Researcher: An arginine near the end of our target, a bacteriocin immunity protein from Eubacteriales, pairs with two glutamates of a 90-residue minibinder.

The target is: MNNSTWKSDPRLHAMDASKIALLASFADELASTPENERMRAFLNLNQKLQKESISFSADEKELLFDVLCESLSPPERQKAEMIRRLAGRLR

The starting binder is: MSLKEKIRKFKEKNYNLASAIYDAIVEKAEEILEEGGEDAEEELELLGEVRRDFIRGFAEILAEETGMPLEEALSEVREWFREAKRRRLQ

Modelled complex:
């Protein structure tokens, strides 16, 4: 199967069900969101996590970015890789 | 609460995240310019697109929270990022 699918990532085995539900909800939201609005969705999720004091580990943050990057078309994937590099600096 | 007060509280709430994003973008731009590879111009253009995407994302949230037009919110967030640039140059 396609290894770009976040649902098959073995790191999910260590995640709380509530966090997995957040990733799934985010993926569903992105699927119905125009590409130029997906950054807003990502920022909203991050603000919600901070407000609720939900701490994502480094692996869990990578999965969150994988969900975002999977939502982008091939021309936008270079931009997604730039965003991942910036995310590593935001730790 | 006045619109100006709502804008101020939005900036206070989001200051740490926005500041971290701004610093990361500047650091990446400096890295690209120092290496000066053949693709430097393309990488800077992509970084500029990423910067605009973040600005638009913040502006859309601001517009939603305050009810202001998106164009006004974009102007506010662009100025907010310019203020961060001026602080960095100080």
């Amino acid at each position: 199967m396609n290894n770009s699918t976040w649902k098959s990532d073995p790191r999910l085995h260590a995640m709380d069900a509530s966090k997995i539900a957040l990733l799934a909800s985010f993926a569903d939201e992105l699927a119905s969101t125009p590409e130029n609005e997906r950054m807003r969705a990502f920022l909203n999720l991050n603000q919600k996590l901070q407000k609720e004091s939900i701490s994502f580990s480094a692996d869990e943050k990578e999965l969150l970015f994988d969900v975002l990057c999977e939502s982008l078309s091939p021309p936008e994937r270079q931009k997604a890789e730039m965003i991942r590099r910036l995310a590593g600096r935001l730790r | 609460m006045s619109l100006k007060e709502k804008i101020r509280k939005f900036k206070e709430k989001n200051y740490n995240l926005a500041s971290a994003i701004y610093d990361a973008i500047v650091e990446k731009a400096e890295e690209i310019l120092e290496e000066g590879g053949e693709d430097a111009e393309e990488e800077l253009e992509l970084l500029g697109e990423v910067r605009r995407d973040f600005i638009r994302g913040f502006a859309e949230i601001l517009a939603e929270e305050t009810g202001m037009p998106l164009e006004e919110a974009l102007s506010e967030v662009r100025e907010w990022f310019r203020e961060a640039k001026r602080r960095r140059l100080q």

Modeller: That is the target's Arg89, next to a hydrophobic surface covered by the binder's first two helices. All structures and binding changes here are predicted, not measured.

Researcher: With phenylalanine 54 to valine, does the binder become less sticky toward the target?

Modeller: Yes, less sticky in the prediction. On helix 2, Phe54 rests against the target's Met39 and Leu43. Valine probably cannot fill that space, though this candidate cannot be placed reliably.

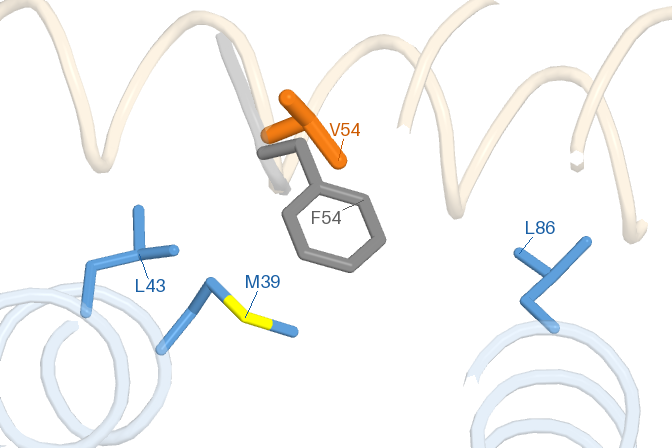
Phenylalanine 54 to valine, overlaid on the earlier pose, with the old side chain gray, the new orange, and target Met39, Leu43 and Leu86 blue. Each close-up shows one of several predicted models, with close polar atoms joined by dashes; the text follows the consensus of the predictions, so the two can differ.

Researcher: Does lysine 28 to glutamate, with glutamate 60 to leucine, improve or worsen binding?

Modeller: It greatly improves predicted binding, and this becomes the working design. On helix 1, Lys28 sat near the target's like-charged Arg85, whereas Glu28 forms salt bridges with Arg85 and Arg89. On helix 2, Leu60 keeps contact with target Arg40 and adds Glu37. Either mutation could be responsible.

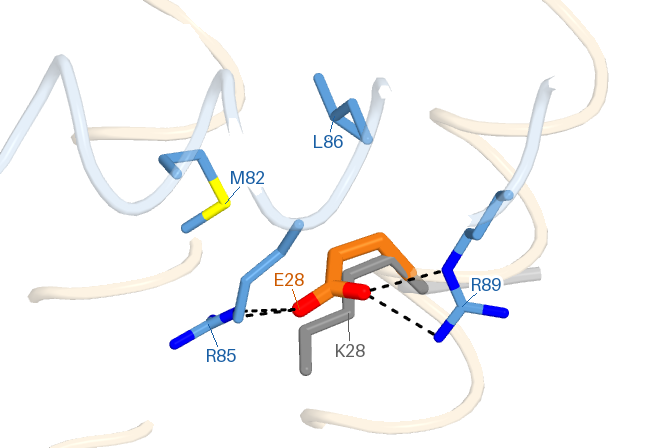
Lysine 28 to glutamate, with target Met82, Arg85, Leu86 and Arg89.

Researcher: For leucine 60 to lysine, which way does binding move?

Modeller: Downward: modelled binding deteriorates. Like leucine, lysine lies against target Glu37 and Arg40, and it adds a salt bridge to Glu37 and a hydrogen bond to Asn36's backbone. These may not repay the cost of stripping water from its charge.

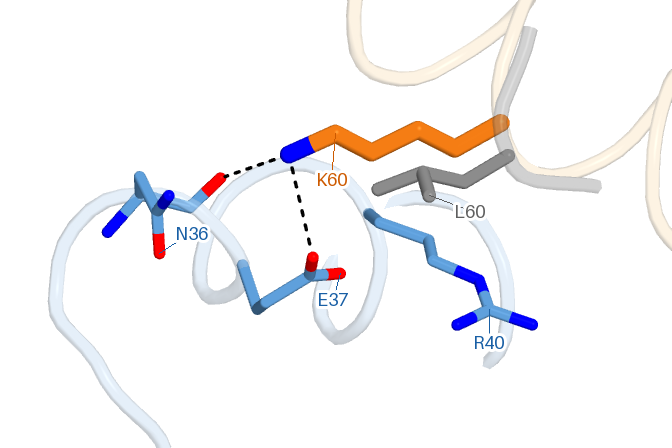
Leucine 60 to lysine, with target Asn36, Glu37 and Arg40.

Researcher: After glutamate 28 to alanine, does the binder bind more or less avidly?

Modeller: Apparently neither; predicted binding looks unchanged, and Glu28 stays. Alanine loses the bridges to target Arg85 and Arg89, but the binder's Glu31 and Glu35 pick up Arg85, perhaps compensating.

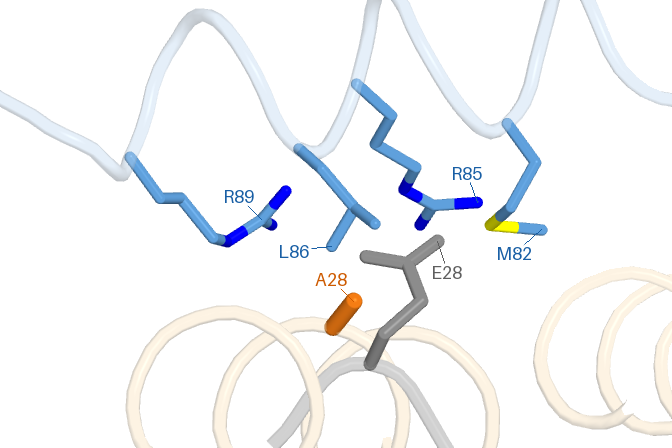
Glutamate 28 to alanine, with target Met82, Arg85, Leu86 and Arg89.

Researcher: Do glutamate 28 to lysine, glutamate 31 to aspartate and arginine 56 to lysine leave binding better or worse?

Modeller: Worse, as modelled. Lys28 puts a positive charge back beside target Arg85, a plausible cause, though not isolated here. Asp31 retains the bridge to target Arg89, and position 56 stays peripheral.

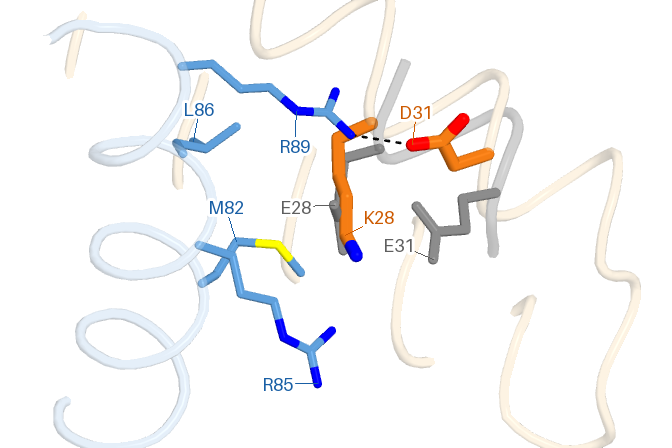
Glutamate 28 to lysine and glutamate 31 to aspartate, with target Arg85 and Arg89.

Researcher: Is binding preserved with isoleucine 32 to threonine, aspartate 53 to glutamate and glycine 57 to serine?

Modeller: No, it is predicted to fall sharply. Position 32 loses only glancing contacts, and Glu53 still bridges to target Lys79. Ser57 presses on target Met39 and Arg40, which glycine only grazed, and hydrogen-bonds to Arg40's backbone. Crowding there is one possible explanation.

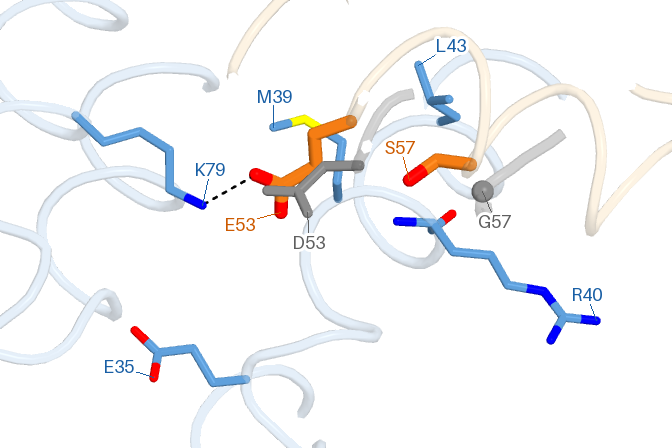
Aspartate 53 to glutamate and glycine 57 to serine, with target Met39, Arg40 and Lys79.

Researcher: With alanine 20 to glycine, does the binder become less sticky?

Modeller: No, it is predicted to be stickier, so Gly20 joins the working design. Both residues merely brush target Leu90 from helix 1. Elsewhere, binder Ala24 gains contact with target Leu86, and binder Arg56 hydrogen-bonds to the backbone of target Asn36, suggesting a small shift in fit.

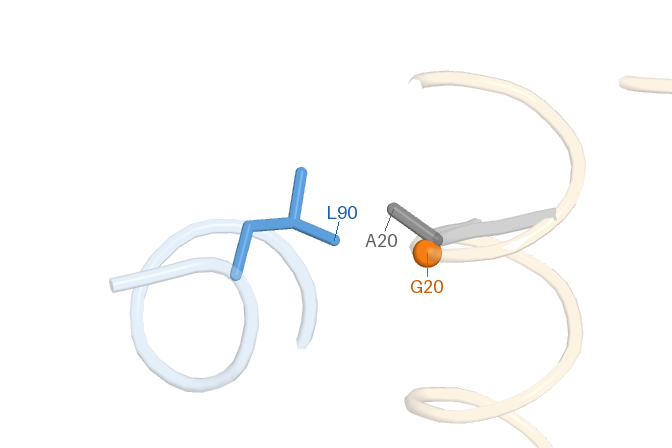
Alanine 20 to glycine, with target Leu90.

Researcher: Does glycine 48 to alanine improve or worsen binding?

Modeller: Neither; the prediction looks neutral, and Gly48 stays. This helix 2 position makes no lasting target contact with either residue.

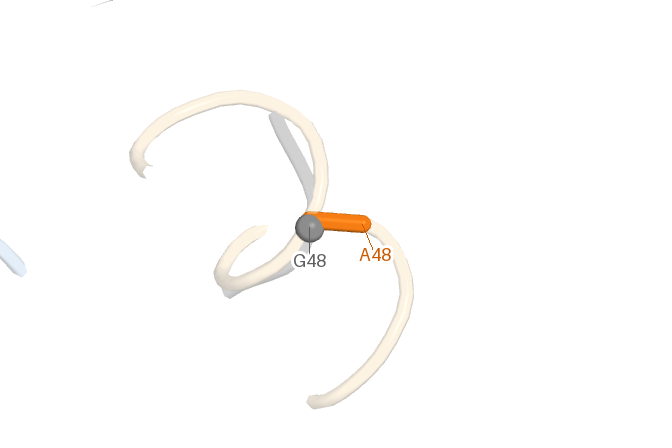
Glycine 48 to alanine, with no target residue close enough to show.

Researcher: For leucine 60 to glutamate, what is the direction of any change?

Modeller: Downward: computed binding weakens. Glutamate loses leucine's contact with target Glu37 and scarcely reaches Arg40. Since both charges fare worse here, leucine probably helps by covering the nonpolar stems of those side chains.

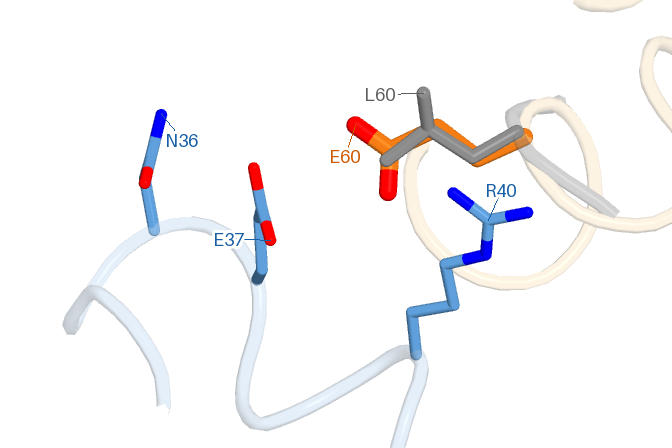
Leucine 60 to glutamate, with target Asn36, Glu37 and Arg40.

Researcher: After arginine 51 to tyrosine, tryptophan 80 to methionine and alanine 84 to isoleucine, is binding more or less avid?

Modeller: Less avid, the prediction suggests. These positions on helices 2 and 3 make no steady target contact before or after. The effect may be indirect, since the contacts that arrived with Gly20 disappear.

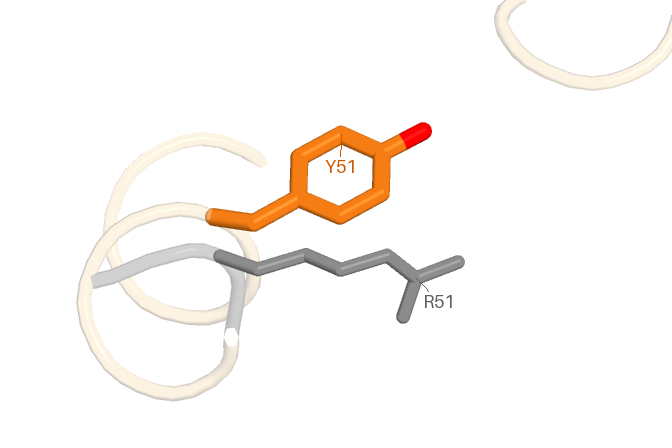
Arginine 51 to tyrosine, with no target residue close enough to show.

Researcher: Is a candidate with glutamate 43 to aspartate, leucine 46 to methionine and glutamate 64 to aspartate better or worse than the working design?

Modeller: Better in predicted binding, and all three helix 2 mutations carry forward. Asp64 forms a salt bridge with target Arg40, which Glu64 hardly touched. Met46 keeps leucine's contacts with target Gln78, Lys79 and Met82, while Asp43 gives up a bridge to target Arg85. The new bridge may help, but the contributions cannot be separated.

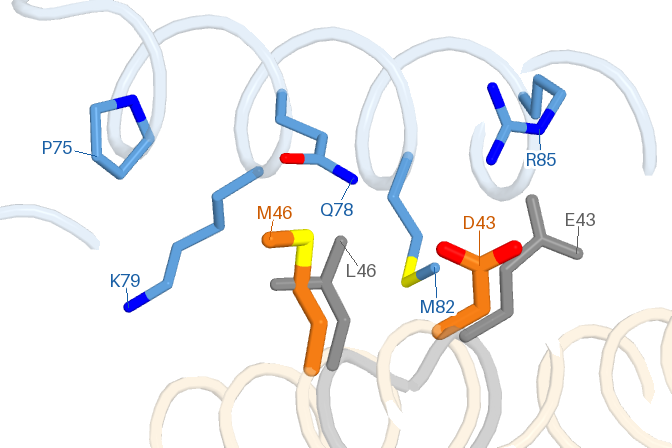
Leucine 46 to methionine and glutamate 43 to aspartate, with target Gln78, Lys79, Met82 and Arg85.

Researcher: Is binding preserved with glutamate 49 to glutamine and aspartate 64 to tryptophan?

Modeller: No, expected binding is greatly reduced, and no dependable arrangement emerges. The original acids paired with target Lys79 and Arg40, respectively, so losing both charges may matter, as may tryptophan's bulk.

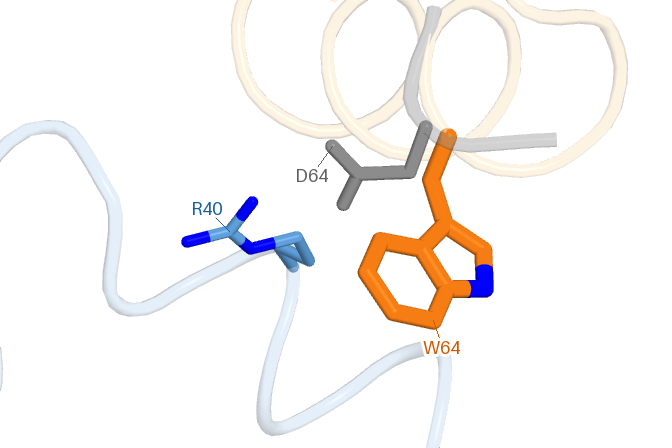
Aspartate 64 to tryptophan, overlaid on the earlier pose, with target Arg40.

Researcher: With isoleucine 61 to tyrosine, does the binder become less sticky?

Modeller: Yes, far less sticky, as computed. On helix 2, Ile61 nestles among target Arg40, Leu43 and Asn44. Tyrosine meets Gln47 instead, presumably because its ring does not fit that niche.

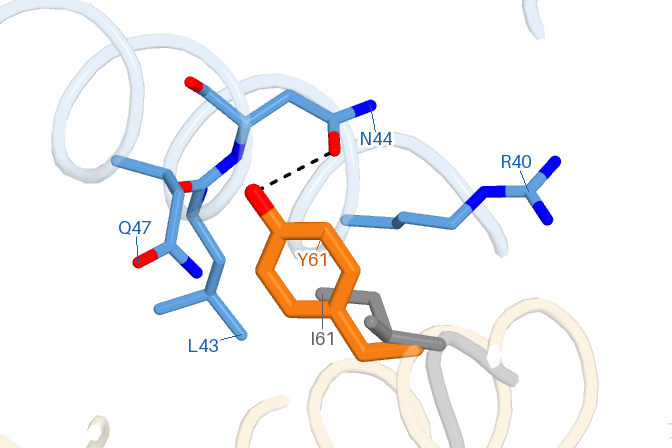
Isoleucine 61 to tyrosine, with target Arg40, Leu43, Asn44 and Gln47.

Researcher: Do glutamate 31 to aspartate, isoleucine 32 to valine and glutamate 42 to aspartate improve or worsen binding?

Modeller: Neither; they look neutral in the prediction and are not kept. Asp31 still pairs with target Arg89, and the other two lose only faint contacts with target Met82 and Gln78.

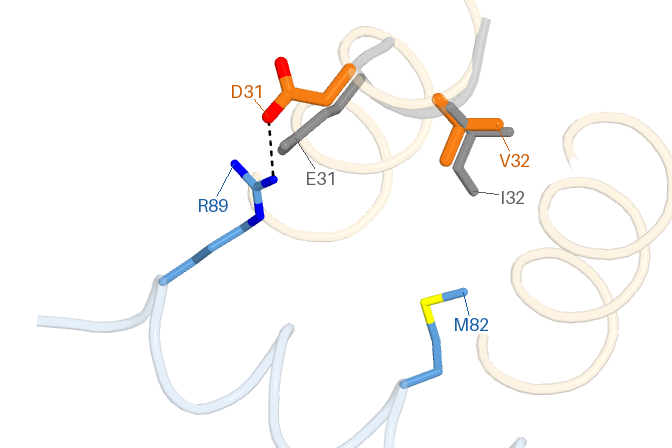
Glutamate 31 to aspartate and isoleucine 32 to valine, with target Met82 and Arg89.

Researcher: For glycine 57 to tyrosine, which way does binding go?

Modeller: Steeply downward, by prediction. Tyrosine gains a hydrogen bond to target Arg40, but binder Arg56 loses target Asn36, and binder Phe58 loses target Leu43. Glycine's small size probably lets helix 2 sit close, which also fits the serine candidate.

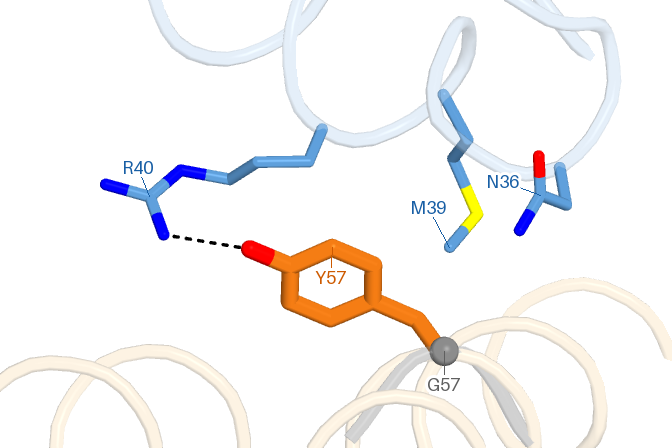
Glycine 57 to tyrosine, with the old binder overlaid on the new pose, beside target Asn36, Met39 and Arg40.

Researcher: After leucine 17 to tyrosine, isoleucine 21 to methionine and alanine 24 to glycine, does the binder hold more or less avidly?

Modeller: Less avidly, it seems from the model. Along helix 1, Tyr17 makes fuller contact with target Leu43, Asn46 and Leu90, and Met21 adds target Leu86. Gly24, however, loses most of alanine's contact with target Leu86 and Arg89 and may loosen the helix, possibly outweighing those gains.

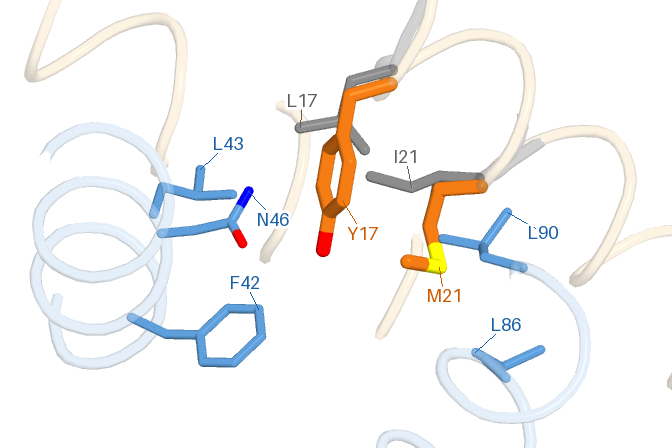
Leucine 17 to tyrosine and isoleucine 21 to methionine, with target Leu43, Asn46, Leu86 and Leu90.

Researcher: Do glutamate 28 to lysine and aspartate 64 to glutamate leave binding better or worse?

Modeller: Far worse, as predicted. Lys28 trades bridges to target Arg85 and Arg89 for likely repulsion from Arg85, and Glu64 loses the bridge to target Arg40. Both could contribute.

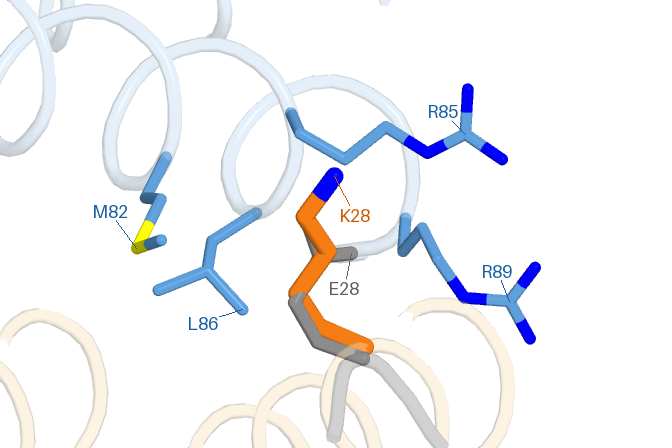
Glutamate 28 to lysine, with target Met82, Arg85, Leu86 and Arg89.

Researcher: Is binding preserved with alanine 24 to aspartate, aspartate 53 to glutamate and isoleucine 61 to methionine?

Modeller: No, modelled binding is reduced. Asp24 pairs with target Arg89 while binder Glu27 and Glu28 lose their bridges to it, suggesting competition. Glu53 also loses target Met39, and Met61 loses target Asn44, so the cause is unresolved.

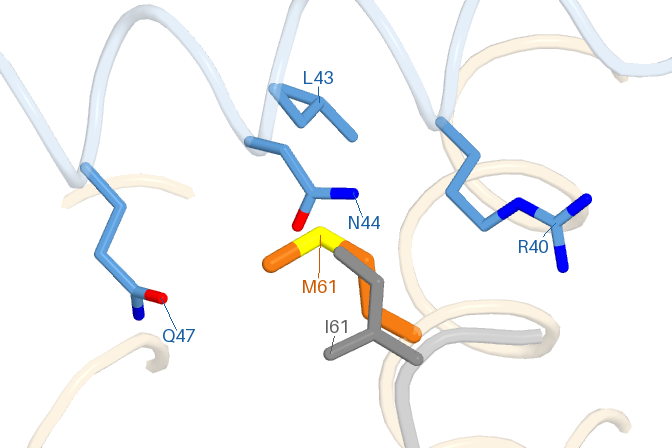
Isoleucine 61 to methionine, with target Arg40, Leu43, Asn44 and Gln47.

Researcher: With glutamate 28 to histidine, does the binder become less sticky?

Modeller: No, about equally sticky in the prediction, so Glu28 remains. Histidine lacks the salt bridges but lies against target Met82, Arg85, Leu86 and Arg89, hydrogen-bonding to the last. Together with alanine, it suggests that avoiding positive charge here matters more than supplying an acid.

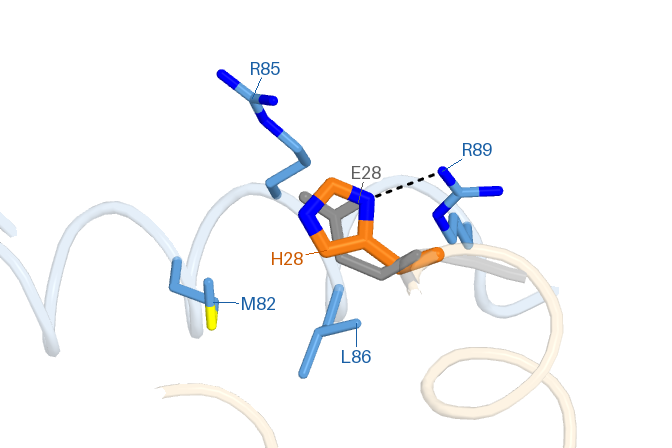
Glutamate 28 to histidine, with target Met82, Arg85, Leu86 and Arg89.

Researcher: Which design is best overall?

Modeller: The one carrying Gly20, Glu28, Asp43, Met46, Leu60 and Asp64. It is predicted to bind far better than the start, with a confidently modelled interface.

Its sequence is: MSLKEKIRKFKEKNYNLASGIYDAIVEEAEEILEEGGEDAEEDLEMLGEVRRDFIRGFALILADETGMPLEEALSEVREWFREAKRRRLQ

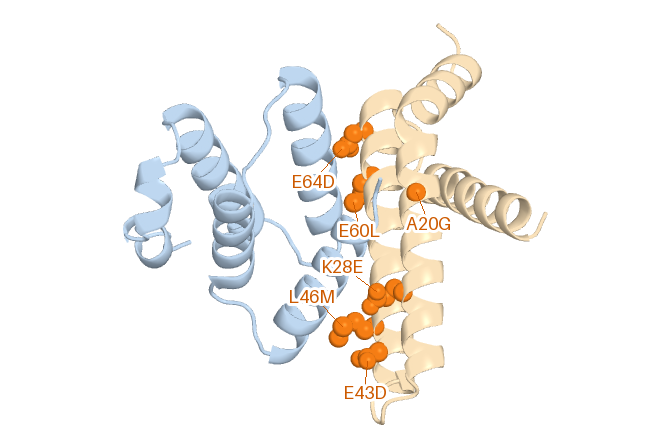
The final complex, with the target pale blue, the binder pale orange and side chains that differ from the start as orange spheres.

Researcher: What does this target want from a binder?

Modeller: The predictions favor a close-fitting hydrophobic centre edged with acids. On helix 1, Ile21, Ala24 and Ile25 cover the target's Leu86 and Leu90, with glycine preferred over alanine at binder position 20. On helix 2, Met46, Leu47 and Val50 cover the patch around target Met82 and Ile83, while Phe54, Phe58 and Ile61 gather around target Leu43. Keep a large nonpolar side chain at binder position 54, glycine at 57, leucine at 60 and a compact branched one at 61.

Around the edge, the favored design sets Glu27, Glu28 and Glu31 against the target's Arg85 and Arg89 patch, Glu49 and Asp53 against its Lys79, and Asp64 against its Arg40. In the binder, the predictions argue against lysine at 28, either charge at 60 and bulky rings at 57 or 61, even where such a mutation offers a new hydrogen bond or salt bridge.